A tryptophan in a loop near the end of the target chain offers a broad aromatic surface beside a strand that is open to backbone pairing. The target is a BRCT domain-containing protein from Malus, and the binder is an 88-residue minibinder. Every structure and outcome here comes from computation, not from measurement.

Target: MTEGSSPAKTFVGVRFLLLGFDPFDKHQVRSKLVDCGGEDVAHYSPNCTHVIVDKIVYDDPVCVAARNDAKTLVTALWVHHSFDVELPIDPTWKMGPRSSHVSI

Starting binder: SPDGPLLTVNFRPDRASGALAIVVMVRIPEDAEMSEEELVAVIKEYLERVLEAFRRGDRRAMRRIVNELRRYLRRKGYEVQIQMRVRQ

Structure prediction before any mutation:
């Protein structure tokens, strides 16, 4: 018995740019995105849908650009939580330090 | 507090097909009346009704039941987000 079903398609349609991560964290986040259908675009472009930063700094030029261009601006937490629930969660939902996850 | 405990309920009644996926995220206030177990039971009851509507193809009923759950939880003091995906 394989682990068996098709990989989750959580990030299909997500064309992402990762910024500001150290190499280890970048690899972890990128692997989740790519394994679940995301596309690493490498450069900020009209094709980019998601800008994923280590920390959102309101006045940072890339954060300003993402807002002006109506791109989704999120941190690694969004990636990890969406991966866990197999669905891209609302990027405005703030996660707390204590959480529990129930599958039914 | 905006940092209160978060409960995430992931409902996937047919994981192989992925035809229906519902994620209910609830932030629990410090003065919540229900235990986590009771909260999960209530959410499950509503989501089973959504599944019944899904099986008969009644998309309008599905939305209505999700809205009922959202309103119920908000009246009880929970902050809530519900995301539903239906595949053809």
């Amino acid at each position: 018995m394989t682990e068996g079903s098709s990989p989750a398609k959580t990030f299909v349609g997500v064309r992402f740019l990762l910024l500001g991560f150290d190499p280890f964290d970048k690899h972890q986040v990128r692997s989740k995105l790519v394994d679940c259908g995301g596309e690493d675009v490498a450069h900020y472009s009209p094709n980019c849908t998601h800008v994923i930063v280590d920390k959102i700094v309101y006045d940072d030029p890339v954060c300003v650009a993402a807002r002006n261009d109506a791109k989704t601006l999120v941190t690694a937490l969004w990636v990890h939580h969406s991966f866990d629930v197999e669905l891209p969660i609302d990027p405005t939902w703030k996660m707390g330090p204590r959480s529990s996850h129930v599958s039914i | 507090s905006p940092d209160g405990p978060l409960l995430t309920v992931n409902f996937r009644p047919d994981r192989a097909s992925g035809a229906l996926a519902i994620v209910v995220m609830v932030r629990i206030p410090e003065d919540a009346e229900m235990s986590e177990e009771e909260l999960v039971a209530v959410i499950k009851e509503y989501l089973e009704r959504v599944l019944e509507a899904f099986r008969r193809g009644d998309r309008r009923a599905m939305r209505r039941i999700v809205n009922e759950l959202r309103r119920y939880l908000r009246r009880k003091g929970y902050e809530v987000q519900i995301q539903m995906r239906v595949r053809q």

The binder's first strand pairs with the target's S100, V102 and I104, while its second and third strands cover the target's V85, L87, I89 and that tryptophan, W93. Each variant is compared with the parent sequence, the best design so far, which changes only where stated.

M25S ranks lower. The binder's methionine lies against the target's I89 and W93, and with serine no reliable complex is predicted. A short polar side chain probably cannot cover this nonpolar patch.

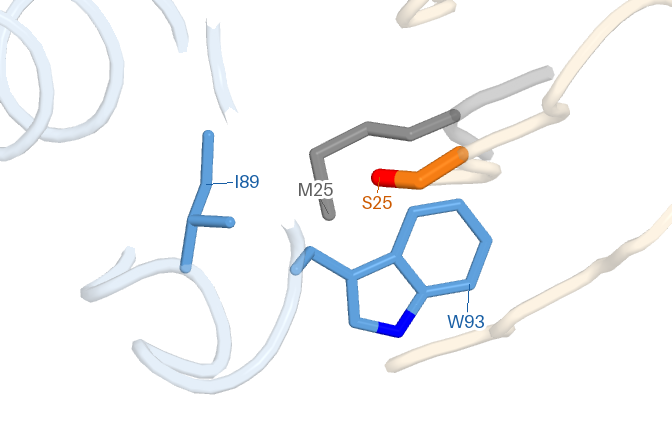
M25S beside the target's I89 and W93, with the old side chain gray, the new one orange and target residues blue. Only one of the repeated predictions is pictured each time, with dashes for its possible hydrogen bonds; only those that persist from model to model count as bonds in the text.

V23G leaves the ranking about the same. Glycine gives up most of the valine's contact with the target's V85 and L87, but the binder's L6 and T8 now reach the target's H81 and V85, respectively, which may compensate.

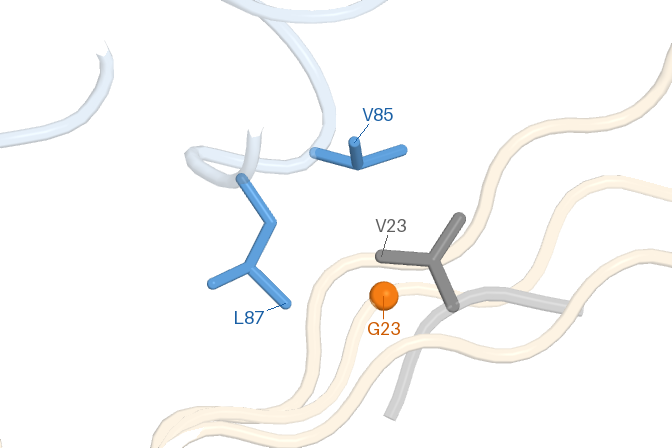
V23G beside the target's V85 and L87.

V26Q+E79N+R85D is predicted to bind far worse, with no dependable pose. In the parent, the binder's E79 rests on the target's W93, while V26 and R85 only graze the target. The loss cannot be assigned to any one substitution.

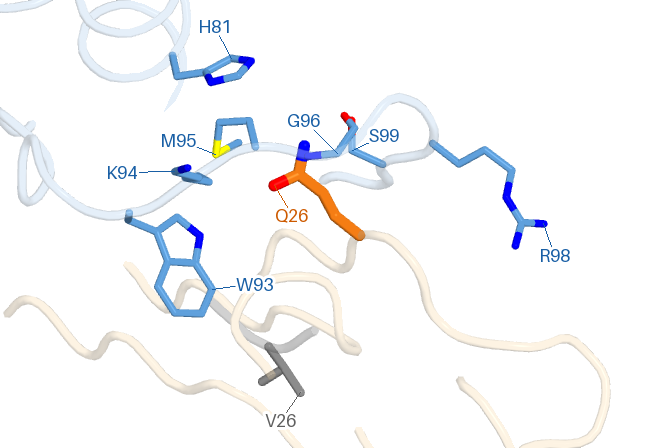
V26Q, laid onto the earlier pose, near the target's W93, K94 and M95.

K44R makes little difference to the ranking. Both side chains reach from the binder's first helix to the target's I104, suggesting that either aliphatic stem serves.

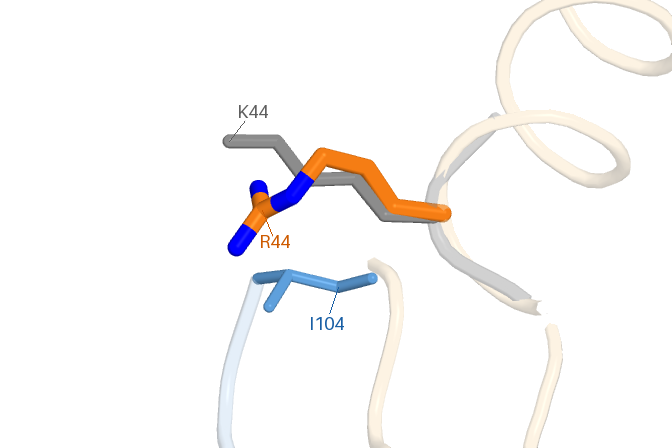
K44R beside the target's I104.

T8Q+V9F+R27Y ranks far lower and yields no convincing complex. The binder's T8 and V9 belong to the pairing strand, touching the target's H101 and I104, and R27 hydrogen-bonds to the backbone of the target's K94. Bulkier replacements may disturb this fit, though their effects are not separated.

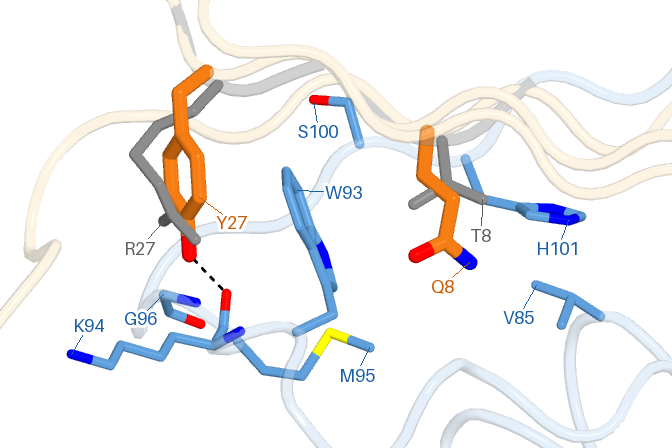
T8Q and R27Y near the target's W93, K94, S100 and H101.

V9M+R12I+R15T is expected to hurt greatly. Besides altering the binder's contact with the target's I104, it removes arginines that hydrogen-bond to the target's V85 and E86 backbone (R12) and form a salt bridge with E86 (R15). Losing positive charge here may help explain why no pose is well supported.

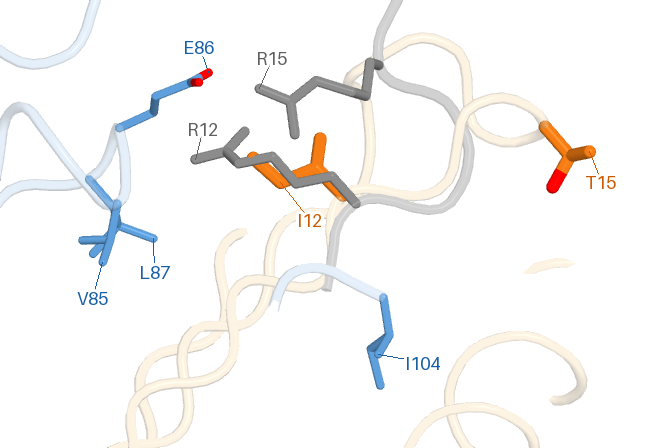
R12I and R15T, laid onto the earlier pose, near the target's V85, E86 and I104.

With Q81Y, predicted binding is essentially unchanged. The binder's glutamine hydrogen-bonds to the target's D90 and touches W93. Tyrosine still contacts both, bonds to the D90 backbone and adds I89, but the binder's L6 loses its packing on the target's W93 and S99, perhaps offsetting the gain.

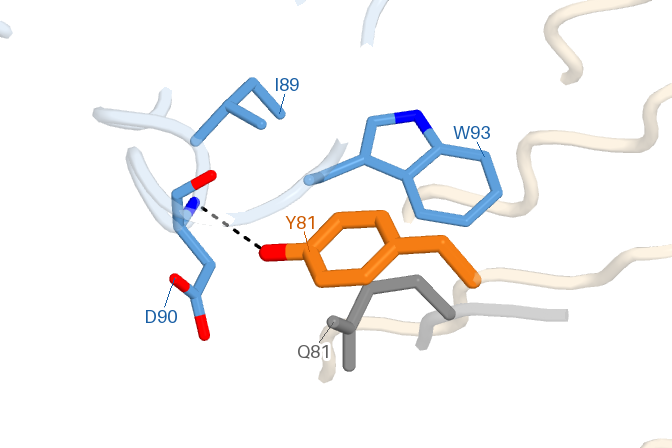
Q81Y beside the target's I89, D90 and W93.

T8N+R12K ranks lower, without a trustworthy pose. Both positions pair with the target's strand in the parent. Lysine keeps the charge, so the cause could be the loss of arginine's hydrogen-bonding geometry, of threonine's preference for strands, or both.

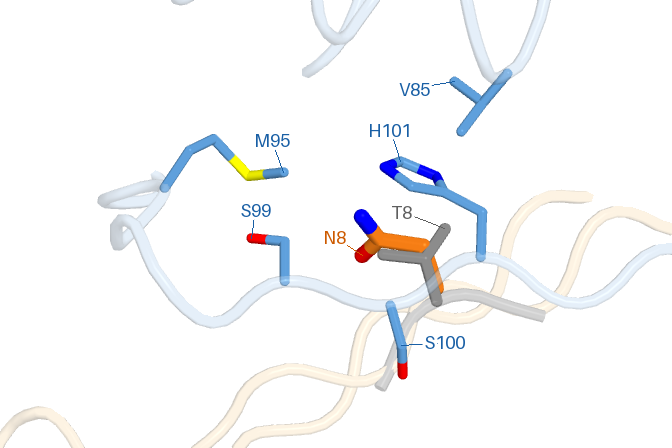
T8N near the target's V85, S100 and H101.

L6V+I22V+Q81K is predicted to bind better and becomes the parent sequence. The binder's V6 keeps leucine's contacts with the target's W93 and M95, and position 22 has no consistent target contact before or after. K81 replaces a hydrogen bond to the target's D90 with a salt bridge while still lying on W93. That charge pairing is a plausible source of the gain, although it is not tested alone.

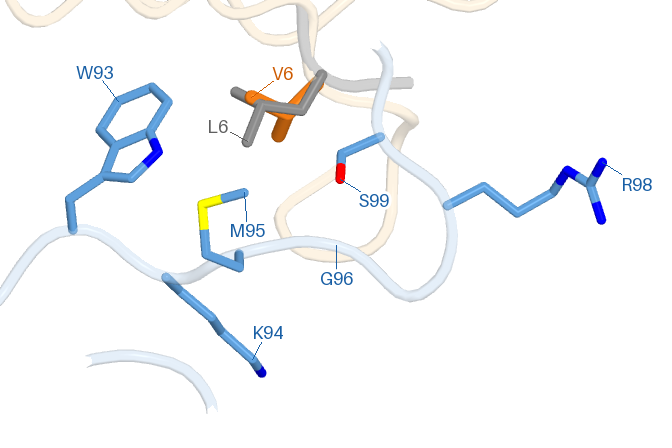
L6V near the target's W93, M95, R98 and S99.

R27W+Q83I+R85A ranks much lower, and no credible complex emerges. The binder's R27 and Q83 hydrogen-bond to the target's backbone, the former at K94 and the latter at P88 and D90, while R85 makes only glancing contact. Isoleucine cannot reproduce glutamine's side-chain bonds, which is one possible contributor.

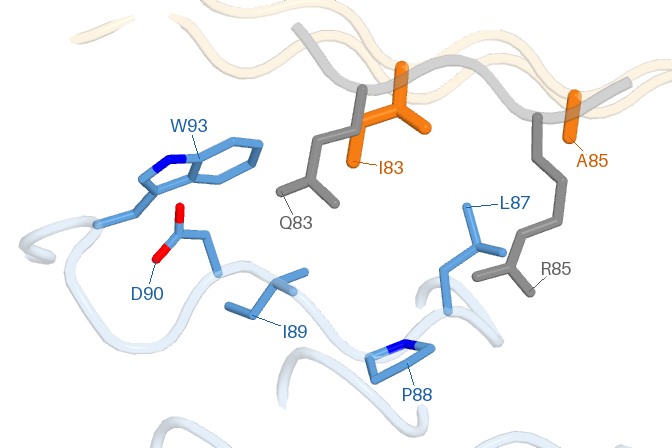
Q83I and R85A near the target's L87, P88, I89 and D90.

T8I is expected neither to help nor to hurt. Isoleucine keeps the strand pairing at this position and extends contact from the target's H101 to H81 and M95. However, the binder's V6 and R12 lose backbone bonds to the target's R98 and I104, which may cancel the benefit.

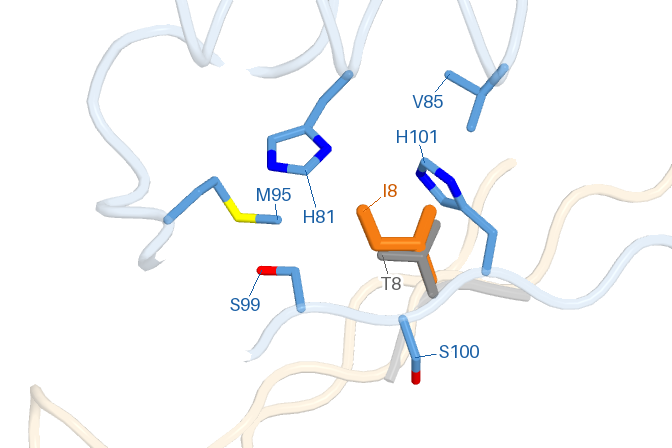
T8I among the target's H81, M95 and H101.

E36Q ranks level with the parent sequence. Glutamate and glutamine both merely brush the target's S100 and V102, so the binder's charge here seems unimportant.

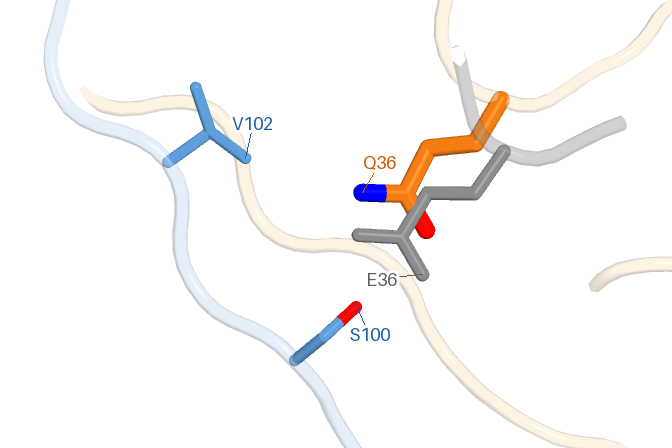
E36Q near the target's S100 and V102.

E36Y+E79T+K81Y is predicted to bind worse. The binder's position 36 stays peripheral and T79 still touches the target's W93. Y81 adds contact with the target's I89 but gives up the D90 salt bridge, and the binder's Q83 loses its hold on I89 and its bond to the D90 backbone. The result fits a preference for lysine at 81 without proving it.

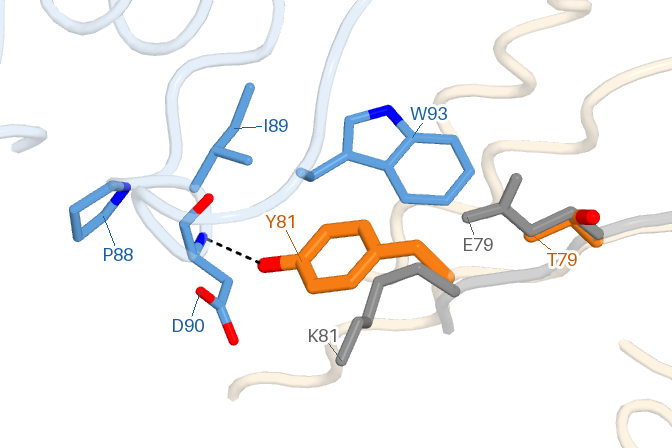
K81Y and E79T beside the target's I89, D90 and W93.

N10T+Q83Y ranks higher and is carried forward as the parent sequence. The binder's T10 preserves the strand pairing and trades contact with the target's V85 for contact with H81 and a hydrogen bond to H101. Y83 spreads over the target's V85, L87 and I89 and retains the bond to the D90 backbone. Tyrosine suits a nonpolar surface with a polar rim, but either substitution could account for the gain.

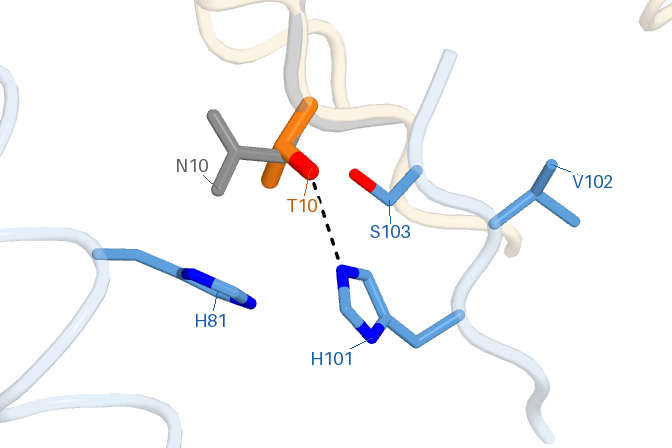
N10T, with the old binder laid onto the new pose, near the target's H81, H101 and S103.

T10I has little effect on predicted binding. Isoleucine loses the hydrogen bond to the target's H101 but keeps the pairing and the H81 contact, and also touches S103. The binder's hydroxyl therefore appears dispensable here.

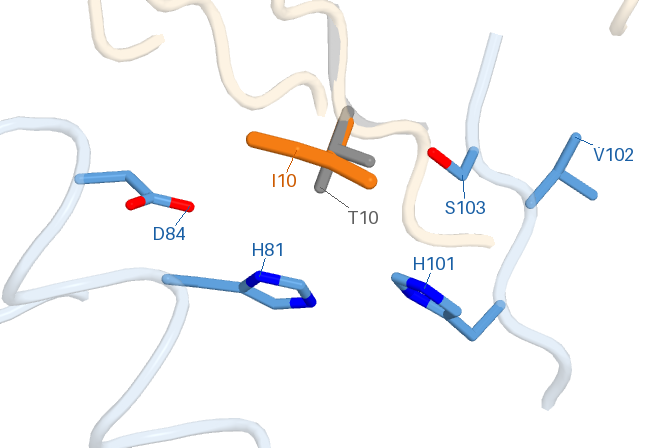
T10I near the target's H81, H101 and S103.

A21I is expected to hurt severely. Both residues touch the target's D84, but with isoleucine the binder's T10 loses contact with the target's H81, and its R12 with D84. The larger side chain probably wedges the surfaces apart.

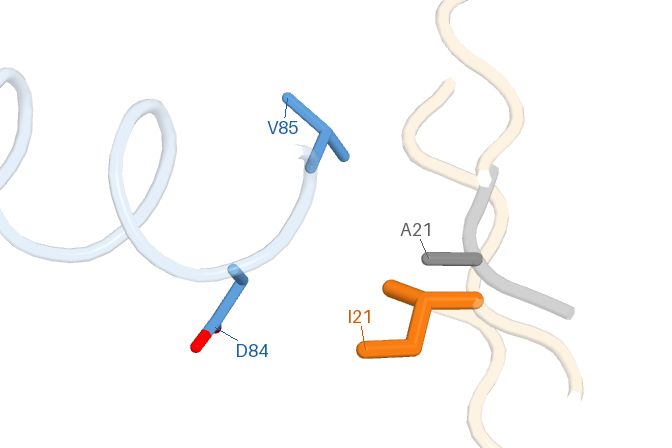
A21I beside the target's D84 and V85.

T8S is predicted to bind better and replaces the parent sequence. Serine maintains the backbone pairing, gives up packing on the target's H101, hydrogen-bonds to H81 and touches M95. The binder's V6 and V23 also gain contact with the target's M95 and H81, respectively. Since isoleucine reached the same residues without benefit, serine's small size and well-placed hydroxyl are the likely advantage.

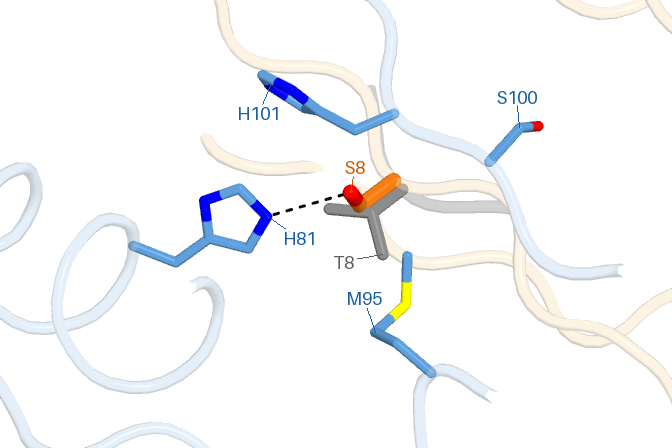
T8S among the target's H81, M95, S100 and H101.

The best design carries L6V+T8S+N10T+I22V+Q81K+Q83Y. It ranks far higher than the starting binder, and its interface is predicted with confidence.

Final binder: SPDGPVLSVTFRPDRASGALAVVVMVRIPEDAEMSEEELVAVIKEYLERVLEAFRRGDRRAMRRIVNELRRYLRRKGYEVKIYMRVRQ

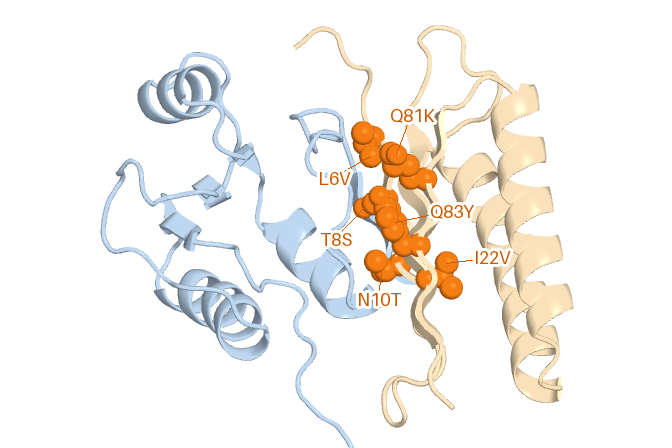
The final complex, with the target pale blue, the binder pale orange and side chains that differ from the start as orange spheres.

Against this target, the predictions favor a binder strand paired with the target's S100, V102 and I104. On that strand, serine is preferred at binder position 8, facing the target's H81, and threonine or isoleucine serves at 10. The target's I89 and W93 call for nonpolar cover, supplied by the binder's M25. The higher-ranking designs also set the binder's K81 against the target's D90 and its Y83 across the target's V85, L87 and I89, though each arrived with other substitutions. In the final model, the binder's R12 pairs with the target's D84, and its R85 and R87 with the target's E86, so positive side chains appear to suit this acidic edge.

Binder positions 23, 36 and 44 tolerate the single substitutions tried. The predictions argue against bulk at binder position 21, where alanine fits beside the target's D84, and against a small polar residue at 25. They also counsel caution over changing several strand contacts or interface arginines at once.